# A minibinder against Modifier of suppressor tRNAs

The starting design was a 90-residue minibinder whose first strand paired with a strand of its target, Modifier of suppressor tRNAs. Every structure and binding outcome described here was computed by a predictive model, and none was measured.

Target sequence: MRIPKEFFLDVMFTDKLSVVEKSHEEHLCYTTSLYVFEGNTRIAILEREITDKGTNWFLKEGIYEQLKAML

Starting design: MRKKIIPTLYTARDGKTYDLEADIVVDGTIVRVIITEHTKGYSITREVAERFVANSVEDLFGDGNRVEVELTNSRGEVFEFIYEAVKHLQ

Structure prediction before any mutation:
Amino acid sequence: MRIPKEFFLDVMFTDKLSVVEKSHEEHLCYTTSLYVFEGNTRIAILEREITDKGTNWFLKEGIYEQLKAML
Amino acid sequence: MRKKIIPTLYTARDGKTYDLEADIVVDGTIVRVIITEHTKGYSITREVAERFVANSVEDLFGDGNRVEVELTNSRGEVFEFIYEAVKHLQ
Repeated sequence: MRIPKEFFLDVMFTDKLSVVEKSHEEHLCYTTSLYVFEGNTRIAILEREITDKGTNWFLKEGIYEQLKAML
Repeated sequence: MRKKIIPTLYTARDGKTYDLEADIVVDGTIVRVIITEHTKGYSITREVAERFVANSVEDLFGDGNRVEVELTNSRGEVFEFIYEAVKHLQ
């Protein structure tokens, strides 16, 4: 599911959830994943992909409306 | 605006994985990032650190934004990076 950049940043900066970041650099793609936790439970995975065609943000795992309500 | 501390695993083009922790503070048009490396067995170089920082803070840029980064590697070497908003070039 495609998401707005601002939602990705809101998740990154919230003080209500724990976030772990993983970044991976390939020849033509730079990918950043946010692993989002409530306590010890992973509730979402967000992703940013930087390519020569632009930058896109995704919700890869989790429920958008539920995550938004937790921010 | 207050800070967020984000543990980060970065896998660079060389196939090596670096264990980083980023403390990000947004204060108006200035973004301050303090990064500490915890990698075991080897240390991030300035060149690799610069690529991580440039890609990781890219979406924090806007016209008028300034990003100040201080990275301390696992051997205690300190690298500083300063970025100001740049116009998109075609």

Binder residues Pro7, Leu9 and Thr11 made backbone hydrogen bonds along target Glu21, Ser23 and Glu25. The binder's first helix lay against target Tyr30, Arg48 and Trp57, while binder Lys4, Ile24 and Leu60 gathered around target Phe13. Each trial mutated the binder and was compared with the best design so far, called the working design.

## The paired strand and the contacts around target Phe13

Trial 1 changed Ile6 to Arg and Leu60 to Ser, and computed binding went down. Ile6, on the first strand, had rested on target Met12 and Glu21, and Leu60, on the helix, on target Phe13. The variant could not be placed reliably, but replacing two hydrophobic side chains with polar ones plausibly cost that packing.

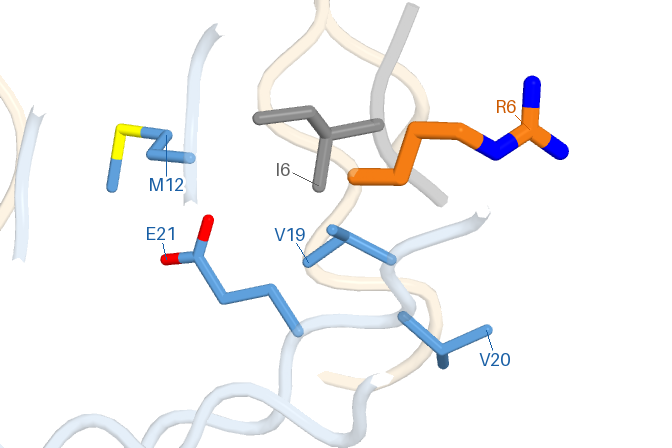
Ile6 to Arg, overlaid on the earlier pose near target Met12 and Glu21, with the old side chain gray, the new one orange and target residues blue. The close-ups each come from a single predicted structure, whose polar contacts are dashed; the text counts only contacts that most of the models share.

In trial 2, Lys4 to Asn with Thr8 to Arg underperformed in silico. Lys4 had lain against target Phe13 and hydrogen-bonded to the target backbone at Thr14 and Leu17, while Thr8 had touched target Glu21. No dependable pose emerged. Asparagine may have been too short to replace lysine.

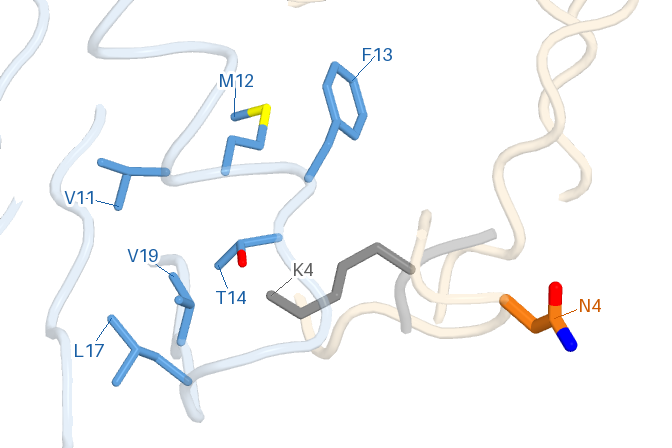
Lys4 to Asn, beside target Phe13, Thr14 and Leu17.

Trial 3, Tyr10 to Lys and Ala12 to Ile, was predicted to be severely damaging. Tyr10 had packed against target Ser23 and Tyr30 and hydrogen-bonded to target Glu25, which Ala12 only grazed. Losing the ring seemed the likelier cause, though the variant's placement was uncertain.

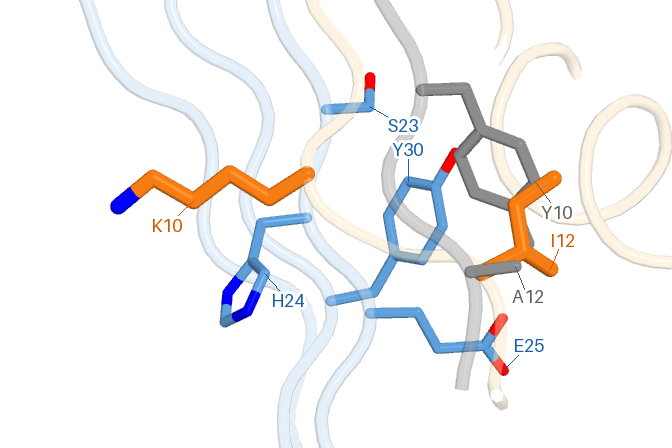
Tyr10 to Lys and Ala12 to Ile, overlaid on the earlier pose near target Ser23, Glu25 and Tyr30.

Trial 4 changed Leu9 to Tyr and Leu60 to Phe, and computed binding went up sharply. Tyr9 kept the backbone pairing and the contact with target Lys22, and also reached target Val20. Phe60 stayed against target Phe13. Elsewhere, binder Arg2 met target Phe13, binder Thr8 hydrogen-bonded to target Glu21, and binder Asp59 touched target Leu9. The larger rings probably covered more hydrophobic surface, though neither was tested alone. Both mutations entered the working design.

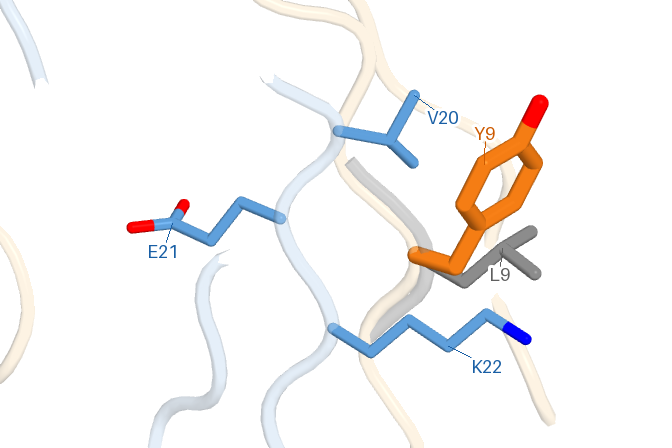
Leu9 to Tyr, beside target Val20, Glu21 and Lys22.

With Arg2 to Tyr and Tyr10 to His in trial 5, predicted affinity was lower. Tyr2 still lay on target Phe13 and added a hydrogen bond to its backbone. His10 retained contact with target Tyr30 but bonded to target Ser23 instead of Glu25, perhaps for lack of reach. Binder Thr8 lost its bond to target Glu21, and binder Val26 left target Phe13.

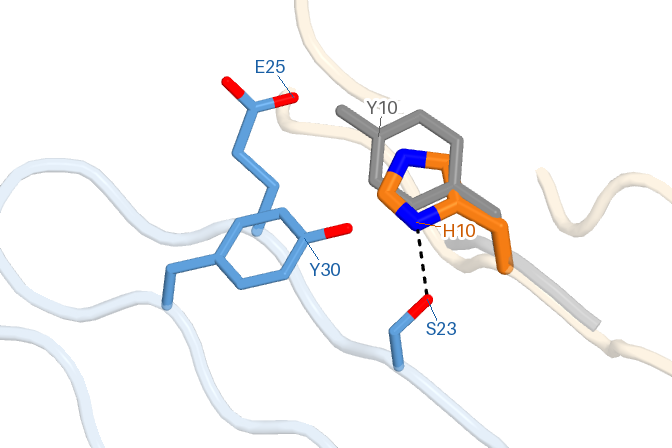
Tyr10 to His, among target Ser23, Glu25 and Tyr30.

## The binder's helix and the neighbouring strand

Trial 6, Pro7 to Lys and Glu58 to Lys, was predicted to improve binding. Position 7 kept its backbone bond to target Glu21. On the helix, position 58 exchanged a hydrogen bond with target Thr55 for packing against target Ile50. Binder Tyr10 and Arg51 settled against target Glu25, and binder Asp59 against target Lys5, although binder Asn55 lost a backbone bond to target Arg48.

Lysine generally suits a strand better than proline, and its long hydrocarbon stem can lie against isoleucine, so either mutation could have helped. Both were carried forward.

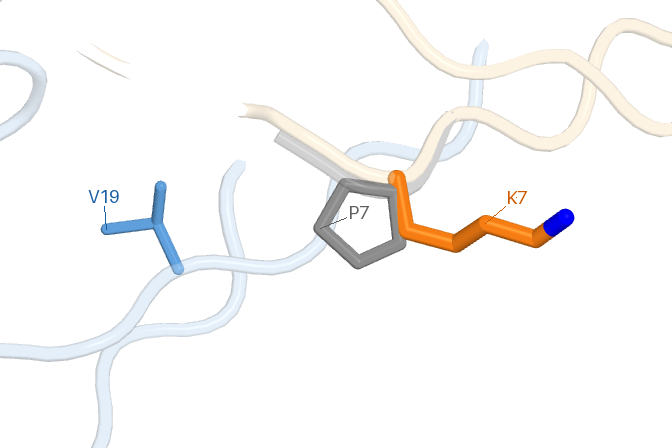
Pro7 to Lys, near target Val19.

In trial 7, Tyr10 to Arg with Arg13 to Glu greatly underperformed in silico. Both original residues had engaged target Glu25. Arg13, in a loop, had formed a salt bridge with it and also bonded to the backbone of target His27. The new pose was unreliable, but repulsion between glutamates and loss of the ring against target Tyr30 were reasonable explanations.

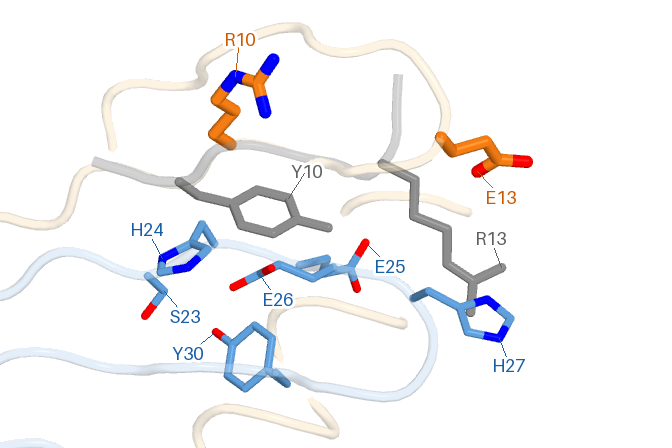
Tyr10 to Arg and Arg13 to Glu, around target Glu25, His27 and Tyr30.

Trial 8 introduced Ile6 to Tyr and Tyr9 to Gln, and predicted affinity was much lower. Position 6 left target Met12 and Val19 for Glu21. Gln9 preserved the backbone pairing but no longer covered target Val20 and Lys22, and binder Lys4 lost its bond to target Leu17. Strand pairing apparently needed support from side-chain packing.

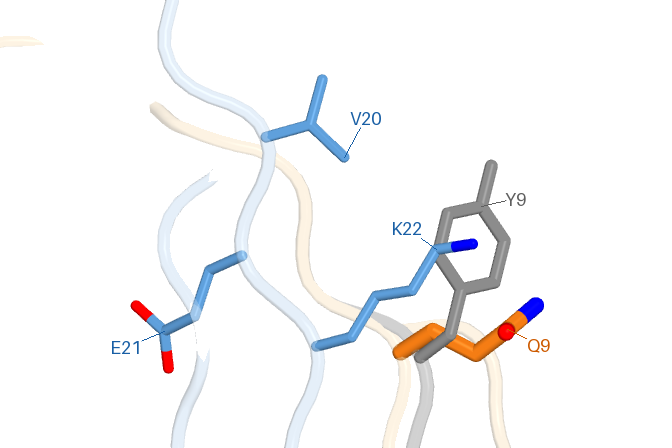
Tyr9 to Gln, beside target Val20, Glu21 and Lys22.

Thr8 to Asn and Ser56 to Gln, in trial 9, were predicted to impair binding greatly. Asn8 added a hydrogen bond to target Ser23. Ser56, on the helix, had scarcely reached the target, whereas Gln56 bonded to its Glu21, Ser23, Tyr30, Thr32 and Arg48. However, binder Lys4 lost bonds to target Met12 and Leu17. Burying polar groups strips away their water, and the new bonds may not have repaid that cost.

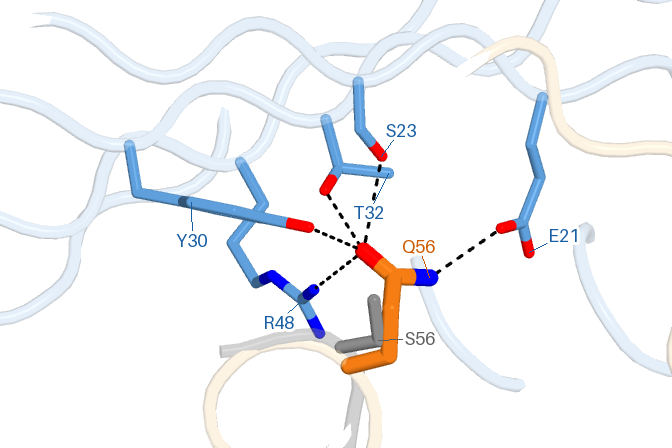
Ser56 to Gln, among target Glu21, Ser23, Tyr30, Thr32 and Arg48.

Trial 10 combined Lys7 to Pro with Asn55 to His, and computed binding went down steeply. Pro7 only brushed target Glu21, and binder Ile6 left target Val19. His55 kept contact with target Tyr30, adding packing on target Ile50 and a backbone bond to target Arg48. The strand may have loosened, but proline had paired with Glu21 in earlier designs, so it could not simply be blamed.

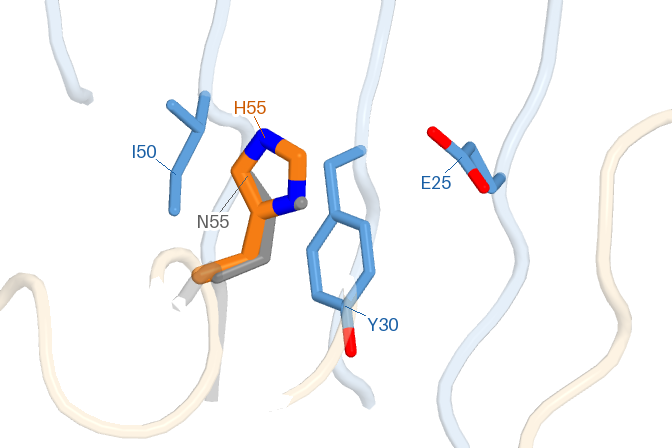
Asn55 to His, near target Glu25, Tyr30 and Ile50.

In trial 11, Arg2 to Ile and Tyr9 to Ser were predicted to be highly damaging. Arg2 had formed a salt bridge with target Asp10, which isoleucine could not supply. Serine was probably too small to cover target Val20 and Lys22. Without a trustworthy pose, both explanations remained tentative.

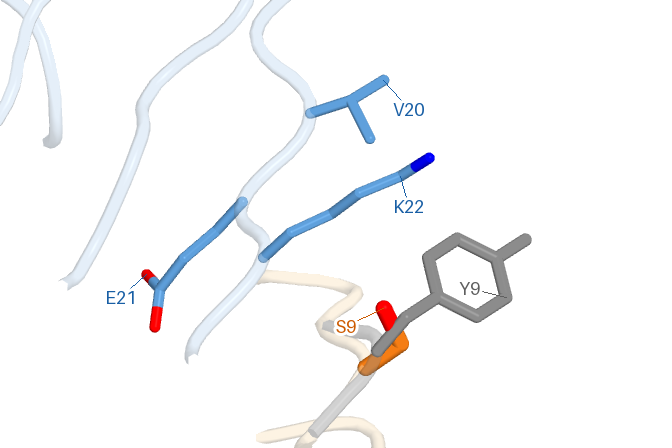
Tyr9 to Ser, beside target Val20, Glu21 and Lys22.

Trial 12, Asn55 to Phe with Ser56 to Gln, underperformed in silico by a wide margin. Phe55 remained on target Tyr30, and Gln56 bonded to target Glu21, Thr32 and Arg48. Hydrogen bonds disappeared between binder Lys4 and target Leu17, and between binder Asp59 and target Trp57. Both Gln56 variants thus gained local bonds while losing others, suggesting that the longer side chain disturbed the fit, though it was never tested alone.

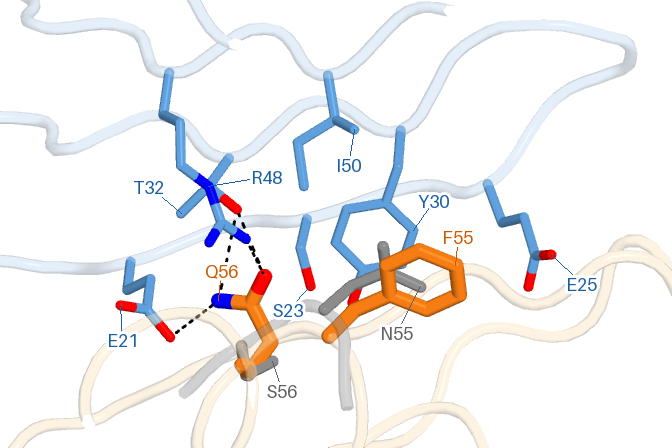
Asn55 to Phe and Ser56 to Gln, near target Glu21, Tyr30, Thr32 and Arg48.

## The two ends of the paired strand

Trial 13 changed Lys4 to His and Arg51 to Met, and predicted affinity was far lower. Lys4 had bonded to the target backbone at Met12, Thr14 and Leu17, while Arg51, on the helix, had formed a salt bridge with target Glu25. The variant had no reliable placement, perhaps because polar anchors were removed at both ends.

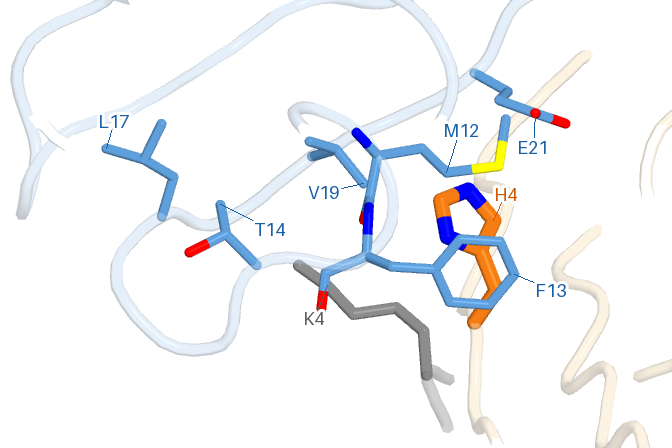
Lys4 to His, overlaid on the earlier pose near target Met12, Phe13, Thr14 and Leu17.

After Lys4 to Val and Phe52 to Ile in trial 14, computed binding went down sharply. Valine's side chain could not donate lysine's hydrogen bonds. Phe52 had only skimmed target Tyr30, so any effect there may have come through the binder's own fold. The pose was too uncertain to tell.

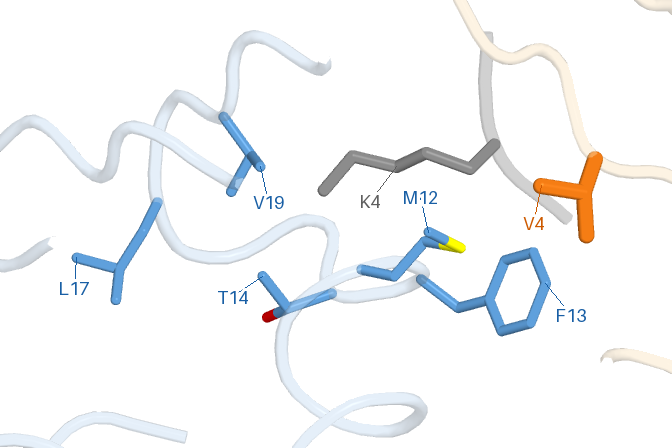
Lys4 to Val, beside target Met12, Phe13, Thr14 and Leu17.

Trial 15, Tyr10 to Ser and Arg51 to His, was predicted to impair binding severely. Ser10 made backbone bonds with target Ser23 and Glu25 and a hydrogen bond to target His24, but did not pack against target Tyr30. His51 lost the salt bridge to target Glu25. The binder shifted, bringing its Met1 and Lys3 onto target Phe13 and taking its Arg2 away from target Asp10 and Phe13. The original side chains probably helped hold the strand in position.

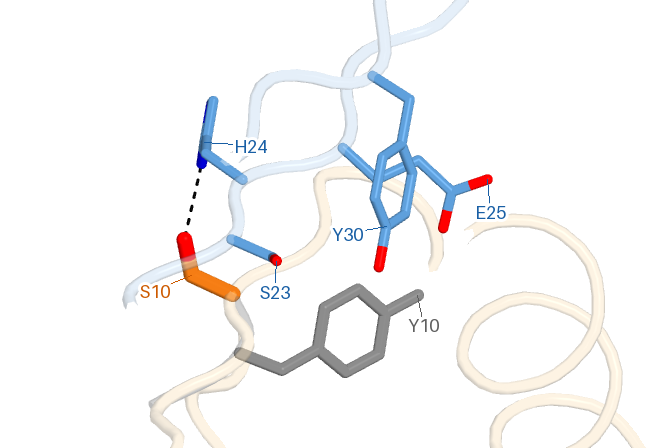
Tyr10 to Ser, among target Ser23, His24, Glu25 and Tyr30.

In trial 16, Arg2 to Trp with Lys4 to Met gave much lower predicted affinity. No pose could be trusted. Both replacements could in principle pack against target Phe13, but neither carried the positive charge that had suited target Asp10 and the nearby backbone carbonyls.

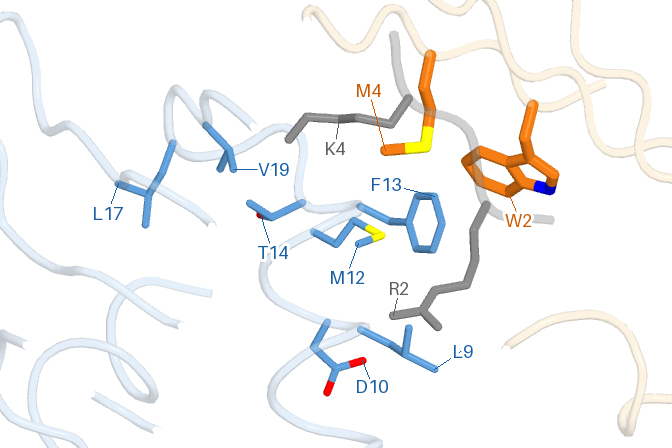
Arg2 to Trp and Lys4 to Met, around target Asp10, Met12, Phe13, Thr14 and Leu17.

## The whole interface

The best design came from trial 6 and carried Pro7 to Lys, Leu9 to Tyr, Glu58 to Lys and Leu60 to Phe. It far outperformed the starting design in silico, and its interface was predicted with confidence.

Final design: MRKKIIKTYYTARDGKTYDLEADIVVDGTIVRVIITEHTKGYSITREVAERFVANSVKDFFGDGNRVEVELTNSRGEVFEFIYEAVKHLQ

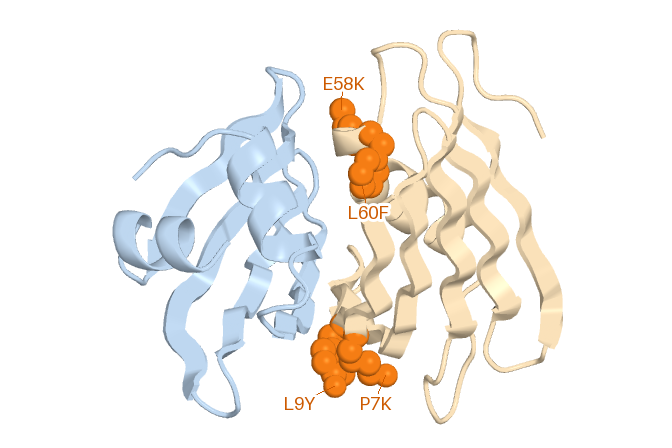
The final complex, with the target pale blue, the binder pale orange and side chains that differ from the start as orange spheres.

The predictions favored a binder strand paired along target Glu21 to Glu25 and supported by side-chain packing: binder Ile6 on target Met12 and Val19, binder Tyr9 on target Val20 and Lys22, and binder Tyr10 on target Tyr30, with a hydrogen bond to target Glu25. They also favored long, positive side chains at both ends, with binder Arg2 facing target Asp10, binder Lys4 reaching the target backbone, and binder Arg13 and Arg51 meeting target Glu25. On the binder's helix, Asp59 engaged target Arg48 and Trp57, flanked by Lys58 on target Ile50 and aromatic Phe60 on target Phe13.

Because mutations came in pairs, these individual preferences remained inferences. The predictions argued against removing the positive anchors, replacing either strand tyrosine, or putting glutamine at binder position 56, even when doing so added hydrogen bonds.